The target is a DUF211 domain-containing protein from Pseudomonadota. An antibody Fv meets it at a site made of two helical stretches, neighboring strands and the loops between them.

Target sequence: MIKLTRLVLDVLKPHQPNSYAFATRLAEVKPGLVVNLMVVEMDEHTHTIQLEIVGSDIPLDEIEDAINELGGSLHSIDEVQVENTTDDSSVGDA

Starting Fv: VH: QVQLVQSGAEVKKPGASVKVSCKAFGYTFTSYQMHWVRQAPGQGLEWVGPINLRYGYTNYAQKFQGRVTMTRDTSISTAYMELSRLRSDDTAVYYCARQDGKHKYFGIWGQGTMVTVSS VL: DIQMTQSPSSVSASVGDRVTIACRASESIRKNLNWYQQRPGKAPQLLIYAASTLASGVPSRFSGSGSGTDFTLTINSLQPEDFATYYCQQSFLVFTTFGGGTKLEIK

Predicted complex (target, then binder):
């Protein structure tokens, strides 16, 4: 099955929440997510940020919903990584 | 039925404060940002700012910074906007509006609260 | 900040007429443009979002078009209930802005 394992997002973030809180709230969407937030540019009202999100099955729609609820604006999806996994517990290593 | 019901009209003197309430019905209150928008008589719409109802984050428009305070009480699904040091040009109808969807439009509006500031 | 300019500021028209209202953004907002109708004494109501998508329950005589900086709202075959003020709104930035409004009056 195909799973989304890494995203890089271009986001406008308001001043509140701060970067730590913004990243924290996104990581809380699902256990196992790793969120890295980098401020690219700052102006009087907003920060342009790059978010890198890593996980075993990233819920893109829920991530976008959380960004919008926090007052952010998703402007582009810059990188996407997917993985095709198999649920073969026998692992026919032959 | 999804709706927003606001508190009644207010008459205030210059220098006073006013606190307008907005009670939500028919949906999960904390799942959406709430915005405040005002409209002076015969004028256009002016955005005041949002509140994140789950966490309480606010980001006021520059014009209102230092005079507006937005709060909420999640136990009664009610948002509040308080505007201090009122002056005559704060006379307006104040609306609450729910931000809907990823397109960030205001799909549900309160009926408005008229605030009149006169000496 | 993105400035939103509506034109005309007012227009007089008759029932049955076709009316076009313009909204211009000071920089590209892609398709992040919403339209609202406000009847006298009432709260605004969403008409169109994402430049061209009609909100639920909005009559098909309303349509929106545009992207980037130039947007239009078109009302075909005006009805008596369409005499109202119309506002555009950019929702591209964190800090949203409204246009100045276009008042549509009965001729």
């Amino acid at each position: 099955m195909i799973k989304l394992t890494r995203l890089v997002l271009d986001v406008l973030k308001p001043h509140q929440p701060n970067s730590y809180a913004f990243a924290t709230r996104l990581a809380e969407v699902k256990p196992g997510l790793v969120v890295n937030l980098m401020v690219v540019e700052m102006d009087e009202h907003t920060h342009t940020i790059q978010l890198e999100i890593v996980g075993s099955d990233i819920p893109l729609d829920e991530i976008e919903d959380a960004i919008n609820e926090l007052g952010g604006s998703l402007h582009s999806i810059d990188e996407v990584q997917v993985e095709n996994t198999t649920d073969d517990s026998s692992v026919g290593d032959a | 039925q999804v709706q927003l019901v606001q508190s009644g009209a207010e008459v205030k003197k210059p220098g006073a404060s006013v606190k307008v309430s907005c009670k939500a019905f028919g949906y999960t209150f904390t799942s959406y940002q709430m915005h405040w928008v005002r409209q002076a008589p015969g004028q256009g719409l002016e955005w005041v700012g949002p509140i994140n109802l789950r966490y309480g984050y606010t980001n006021y428009a520059q014009k209102f910074q230092g005079r507006v305070t937005m709060t909420r009480d999640t136990s009664i699904s009610t948002a509040y906007m308080e505007l201090s040091r009122l002056r005559s040009d704060d006379t307006a109808v104040y609306y609450c509006a729910r931000q809907d969807g990823k397109h960030k439009y205001f799909g549900i509006w309160g009926q408005g609260t008229m605030v009149t500031v006169s000496s | 900040d993105i400035q939103m300019t509506q034109s005309p500021s007012s227009v007089s028209a008759s029932v049955g007429d076709r009316v076009t209202i313009a909204c211009r953004a000071s920089e590209s907002i892609r398709k992040n443009l919403n339209w609202y109708q406000q009847r006298p004494g009432k709260a605004p109501q969403l008409l169109i979002y994402a430049a061209s998508t009609l909100a639920s329950g909005v009559p098909s005589r309303f349509s929106g078009s545009g992207s980037g900086t130039d947007f239009t709202l078109t009302i075909n075959s005006l009805q008596p209930e369409d005499f109202a003020t119309y506002y555009c709104q950019q929702s591209f930035l964190v800090f949203t802005t409204f246009g100045g409004g276009t008042k549509l009056e009965i001729k």

Antibody residues are marked HC (heavy chain) or LC (light chain) and numbered sequentially along each chain; unmarked residues belong to the target. All structures, and all verdicts on whether a substitution strengthens, weakens or maintains binding, are computed rather than measured.

At the start, CDR-H2 covers the helical residues Arg25, Glu69 and Leu70 and the loop from Pro14 to Pro17. CDR-H3 lies near Asn68 and Gly72, while CDR-L3 reaches Leu12, Pro14, His45, Thr46 and His75. Each trial is made from, and compared with, the running best, initially this Fv.

Trial 1 changes HC Gln33 to Ala and HC Tyr57 to Leu, and is predicted to be severely damaging. The CDR-H1 glutamine hydrogen-bonds to the Gly71 backbone, and the CDR-H2 tyrosine bonds to Arg25 while resting against Gln16, Pro17 and Leu70. Neither new side chain can form hydrogen bonds, but the variant cannot be placed reliably, and the two effects cannot be separated.

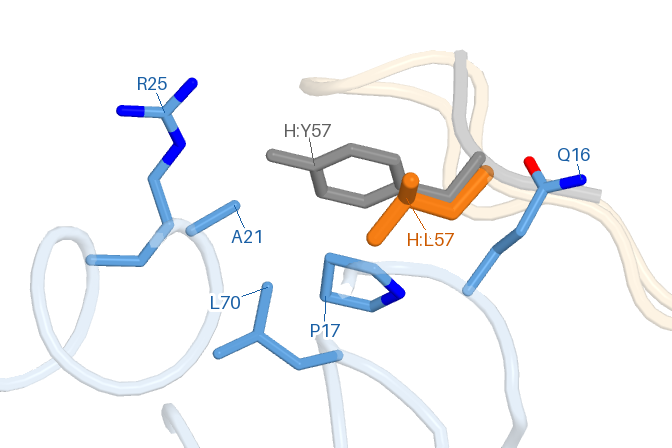
HC Tyr57 to Leu, overlaid on the earlier pose, with the old side chain gray, the new one orange, and target Gln16, Pro17, Arg25 and Leu70 blue. Here and below, any dashes link polar atoms that lie close in one sampled model; the text goes by what most predictions agree on, which may be fewer bonds.

Trial 2 pairs HC Lys104 to Gly with LC Leu93 to Glu, a combination predicted to be highly damaging. The CDR-H3 lysine bonds to the Gly72 backbone, whereas the CDR-L3 leucine only grazes Leu12 and Ser73. Glycine may remove an anchor and loosen its loop, though without a dependable model of the complex either substitution could be responsible.

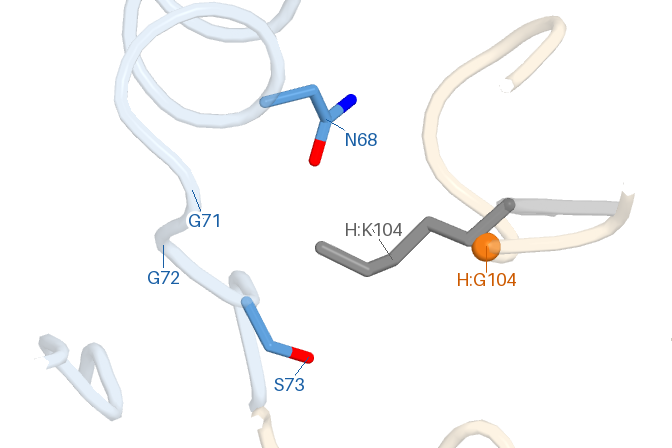
HC Lys104 to Gly, beside target Asn68, Gly71, Gly72 and Ser73.

In trial 3, HC Arg54 to Ser and LC Phe95 to Met are together predicted to be very damaging. The CDR-H2 arginine forms a salt bridge with Glu69, and the CDR-L3 phenylalanine lies against His45. Giving up the charge, the ring or both plausibly explains the result, but how this variant would sit is uncertain.

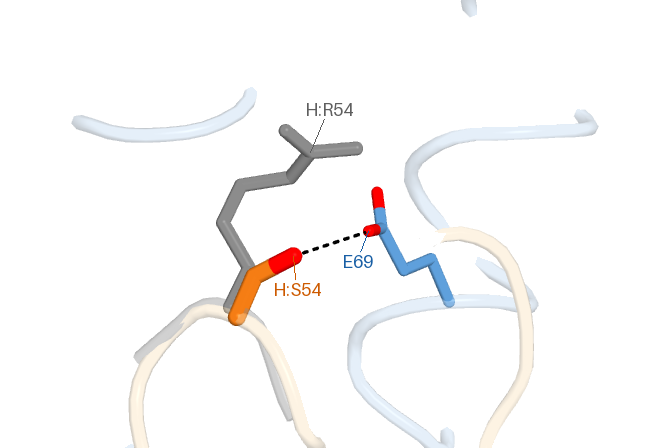
HC Arg54 to Ser, with target Glu69.

Trial 4, HC Tyr57 to Phe, is predicted to be damaging. The ring still meets Gln16, Pro17 and Leu70, but the bond to Arg25 goes with the hydroxyl, and HC Gln33 loses its bond to Gly71. This suggests that packing alone is not enough here.

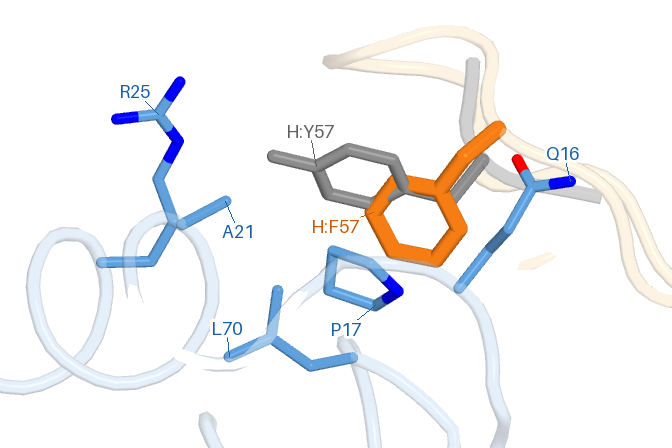
HC Tyr57 to Phe, among target Gln16, Pro17, Arg25 and Leu70.

Trial 5 takes HC Tyr55 to Asp, with an effect predicted to be strongly damaging. This CDR-H2 ring leans on Arg25 and Leu70. The variant has no trustworthy bound structure, but a short, charged side chain is probably a poor cover for the nonpolar Leu70. The starting Fv remains the running best.

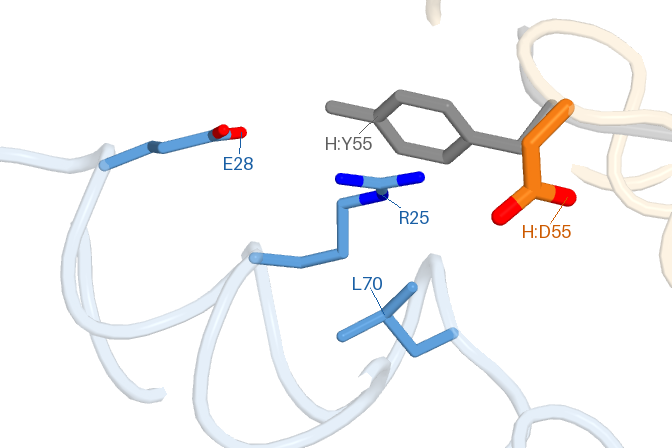
HC Tyr55 to Asp, overlaid on the earlier pose, near target Arg25, Glu28 and Leu70.

Trial 6 changes LC Phe92 to Tyr and LC Val94 to Pro, and is predicted to be advantageous. LC Tyr92 keeps the packing and backbone bond to His75, adding a side-chain hydrogen bond to that residue and a backbone bond to Ser73. LC Pro94 touches Leu12, Pro14 and Thr46 as valine does, and may stiffen CDR-L3. Neither can be credited alone, and both are carried forward.

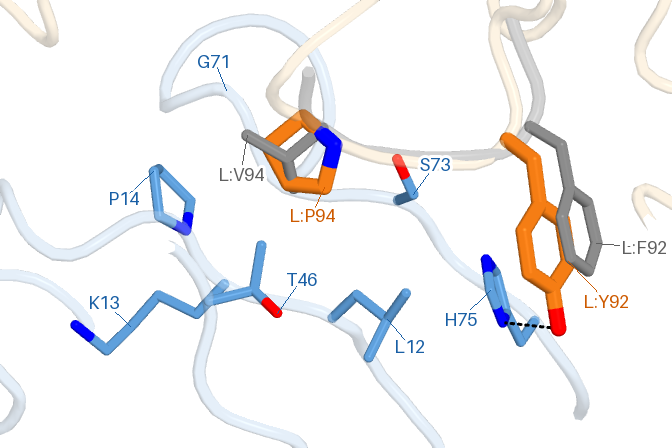
LC Phe92 to Tyr and LC Val94 to Pro, with target Leu12, Pro14, Thr46, Ser73 and His75.

In trial 7, HC Gly101 to Ile is predicted to be advantageous and joins the running best. Where glycine merely brushes Asn68, isoleucine bonds to it through the backbone and packs against Asp65. Nearby, HC Lys102 gains a salt bridge with Asp65, and HC Lys104 trades packing on Ser73 for a hydrogen bond. The branched residue may settle CDR-H3 into a shape that presents its lysines better.

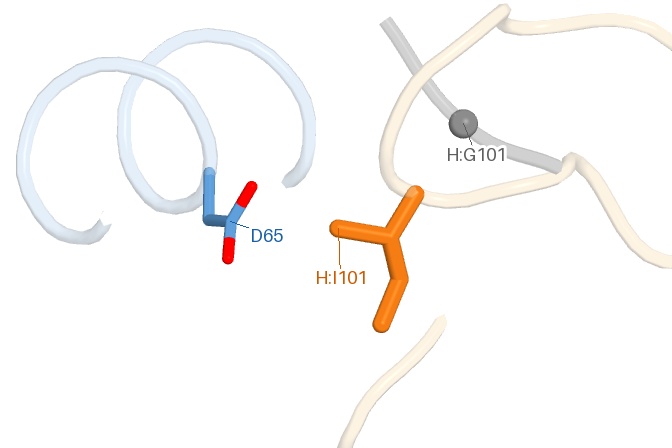
HC Gly101 to Ile, next to target Asp65.

Trial 8, LC Leu93 to Asp, is predicted to be advantageous and is kept. By now the leucine rests on Leu12, and aspartate does the same, while LC Phe95 gains contact with Thr46. A small adjustment of the loop is possible, but the contacts do not explain the preference for aspartate.

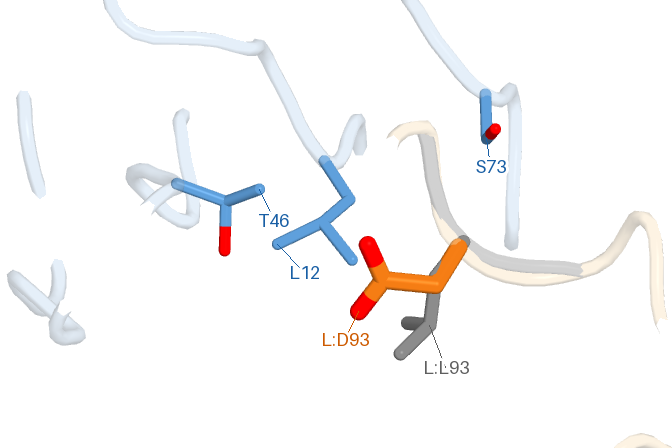
LC Leu93 to Asp, near target Leu12, Thr46 and Ser73.

Trial 9 combines HC Gln33 to Asn with LC Ser91 to Thr; the pair is predicted to be advantageous, and both are retained. In the running best the glutamine only skims Asn68 through Gly71, whereas the shorter asparagine bonds to the Glu69 backbone. LC position 91 has marginal contact with Ser73 either way. Elsewhere, the HC Thr58 backbone bonds to Gln16, LC Pro94 reaches Ser73, and LC Asp93 no longer packs against Leu12. A better-placed amide is a plausible cause, though threonine may contribute.

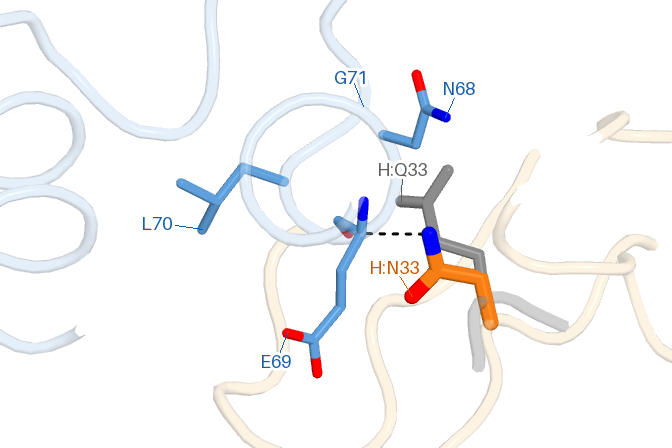
HC Gln33 to Asn, facing target Asn68, Glu69, Leu70 and Gly71.

Trial 10 takes HC Tyr57 to Ile, which is predicted to be damaging. Isoleucine stays against Gln16 and Pro17 but loses Leu70 and the bond to Arg25. The links from HC Thr58 to Gln16 and LC Pro94 to Ser73 also disappear. As with phenylalanine, a purely nonpolar side chain seems insufficient.

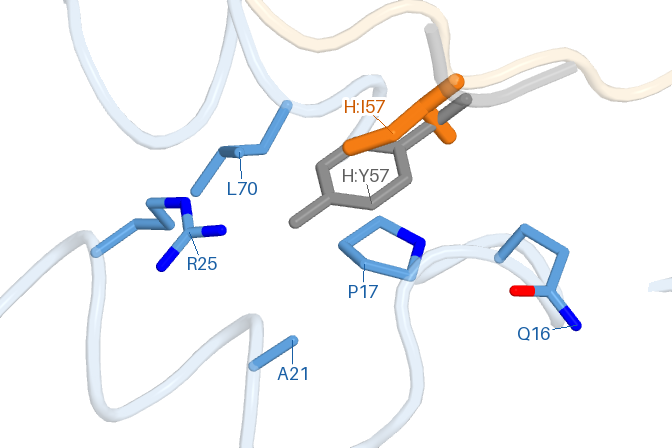
HC Tyr57 to Ile, with target Gln16, Pro17, Arg25 and Leu70.

In trial 11, HC Tyr57 to Asp is predicted to be tolerated, with essentially no change. Aspartate likewise keeps Gln16 and Pro17 and loses Leu70, but it forms a salt bridge with Arg25. Set beside phenylalanine and isoleucine, this implies that a polar partner for Arg25 matters more than a ring. The running best keeps tyrosine.

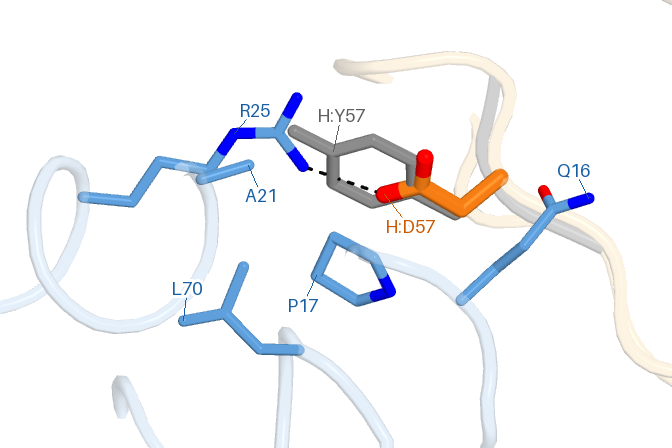
HC Tyr57 to Asp, with target Gln16, Pro17, Arg25 and Leu70.

Trial 12 changes HC Met34 to Ile and HC Leu53 to Pro, and is predicted to be tolerated, leaving binding about level. These positions, in CDR-H1 and CDR-H2, make no persistent contact with the target before or after, which probably accounts for the indifference. Neither substitution is adopted.

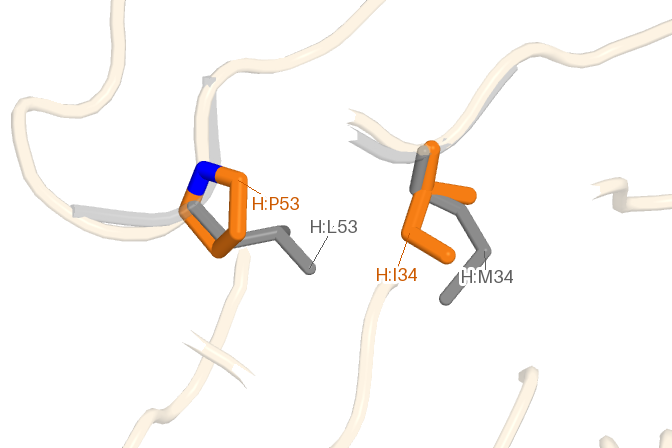
HC Met34 to Ile and HC Leu53 to Pro, with no target residue close enough to draw.

Trial 13 applies HC Tyr55 to Asp to the current running best, where it is predicted to be damaging. Packing against Arg25 and Leu70 gives way to no stable contact, and HC Tyr57 also loses its hold on both. The ring thus appears to support its neighbor, and aspartate does not find the salt bridge it makes at HC position 57.

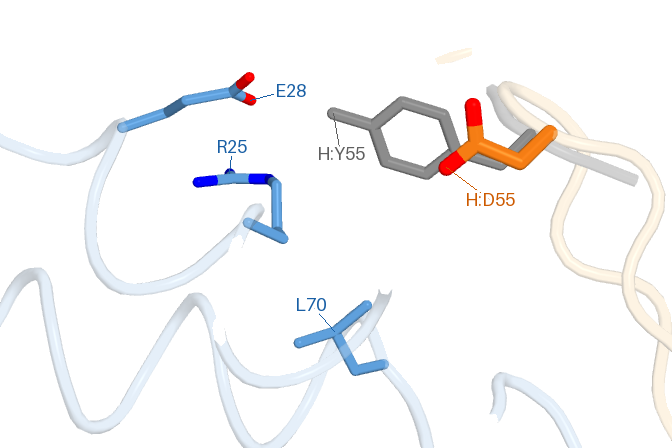
HC Tyr55 to Asp, near target Arg25, Glu28 and Leu70.

Trial 14, LC Tyr92 to Gln, is predicted to be tolerated but brings no clear gain, so tyrosine stays. Glutamine preserves the backbone bonds to Ser73 and His75 and the packing on His75, while losing the side-chain bond. In CDR-L1, LC Arg30 gains a bond to the Leu74 backbone and contact with His75, which may compensate.

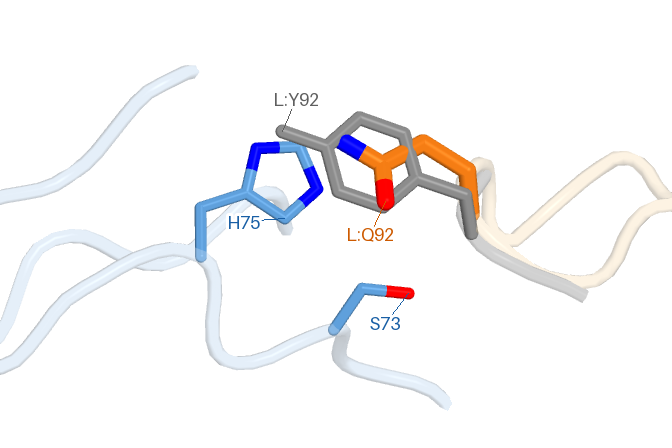
LC Tyr92 to Gln, beside target Ser73 and His75.

In trial 15, LC Tyr92 to Phe and LC Pro94 to Arg are jointly predicted to be damaging. Phenylalanine gives up only the side-chain bond to His75. Arginine keeps Pro14 but leaves Leu12, Thr46 and Ser73 to lie against His45 and bond to its backbone. LC Phe95 loses Thr46, while HC Asn59 gains a bond to the His15 backbone. The new bonds apparently do not repay the losses, though neither substitution is tested alone.

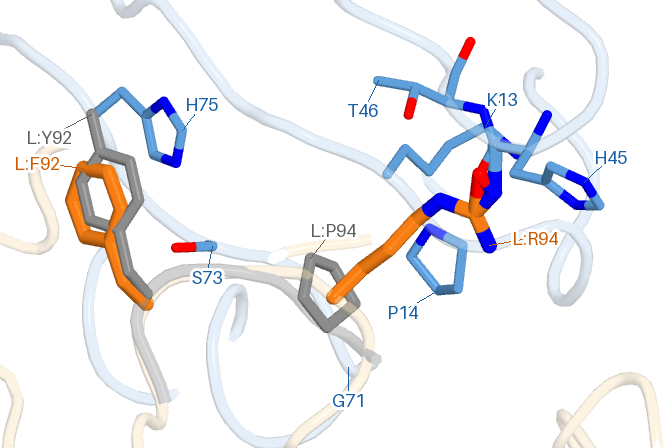
LC Tyr92 to Phe and LC Pro94 to Arg, with target Pro14, His45, Thr46, Ser73 and His75.

The best design overall is that of trial 9, carrying HC Asn33, HC Ile101, LC Thr91, LC Tyr92, LC Asp93 and LC Pro94. Its interface is modelled with confidence, and its predicted binding is far better than that of the starting Fv.

Final Fv: VH: QVQLVQSGAEVKKPGASVKVSCKAFGYTFTSYNMHWVRQAPGQGLEWVGPINLRYGYTNYAQKFQGRVTMTRDTSISTAYMELSRLRSDDTAVYYCARQDIKHKYFGIWGQGTMVTVSS VL: DIQMTQSPSSVSASVGDRVTIACRASESIRKNLNWYQQRPGKAPQLLIYAASTLASGVPSRFSGSGSGTDFTLTINSLQPEDFATYYCQQTYDPFTTFGGGTKLEIK

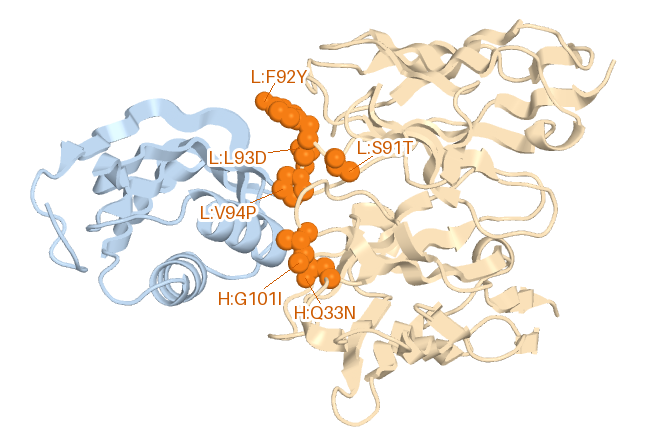
The final complex, with the target pale blue, the Fv pale orange and side chains that differ from the start as orange spheres.

The predictions favor a CDR-H2 that covers Arg25 and Leu70 with a ring at HC position 55 and offers Arg25 a polar partner, tyrosine or aspartate, at HC position 57. Along the acidic helix they favor HC Arg54 opposite Glu69, HC Ile101 and HC Lys102 against Asp65, and hydrogen-bond donors for the backbone of Glu69 and Gly72, supplied by HC Asn33, HC Asn52 and HC Lys104. In that group, only the isoleucine is tested alone.

In CDR-L3, they favor backbone bonds to Ser73 and His75 from LC position 92, where tyrosine or glutamine serves, followed by LC Asp93, the compact LC Pro94 against Leu12, Pro14 and Thr46, and LC Phe95 on His45. They argue against aspartate at HC position 55 and purely nonpolar side chains at HC position 57. On the less direct evidence of paired substitutions, they also discourage removing HC Arg54 or HC Lys104, or placing a long, charged side chain at LC position 94.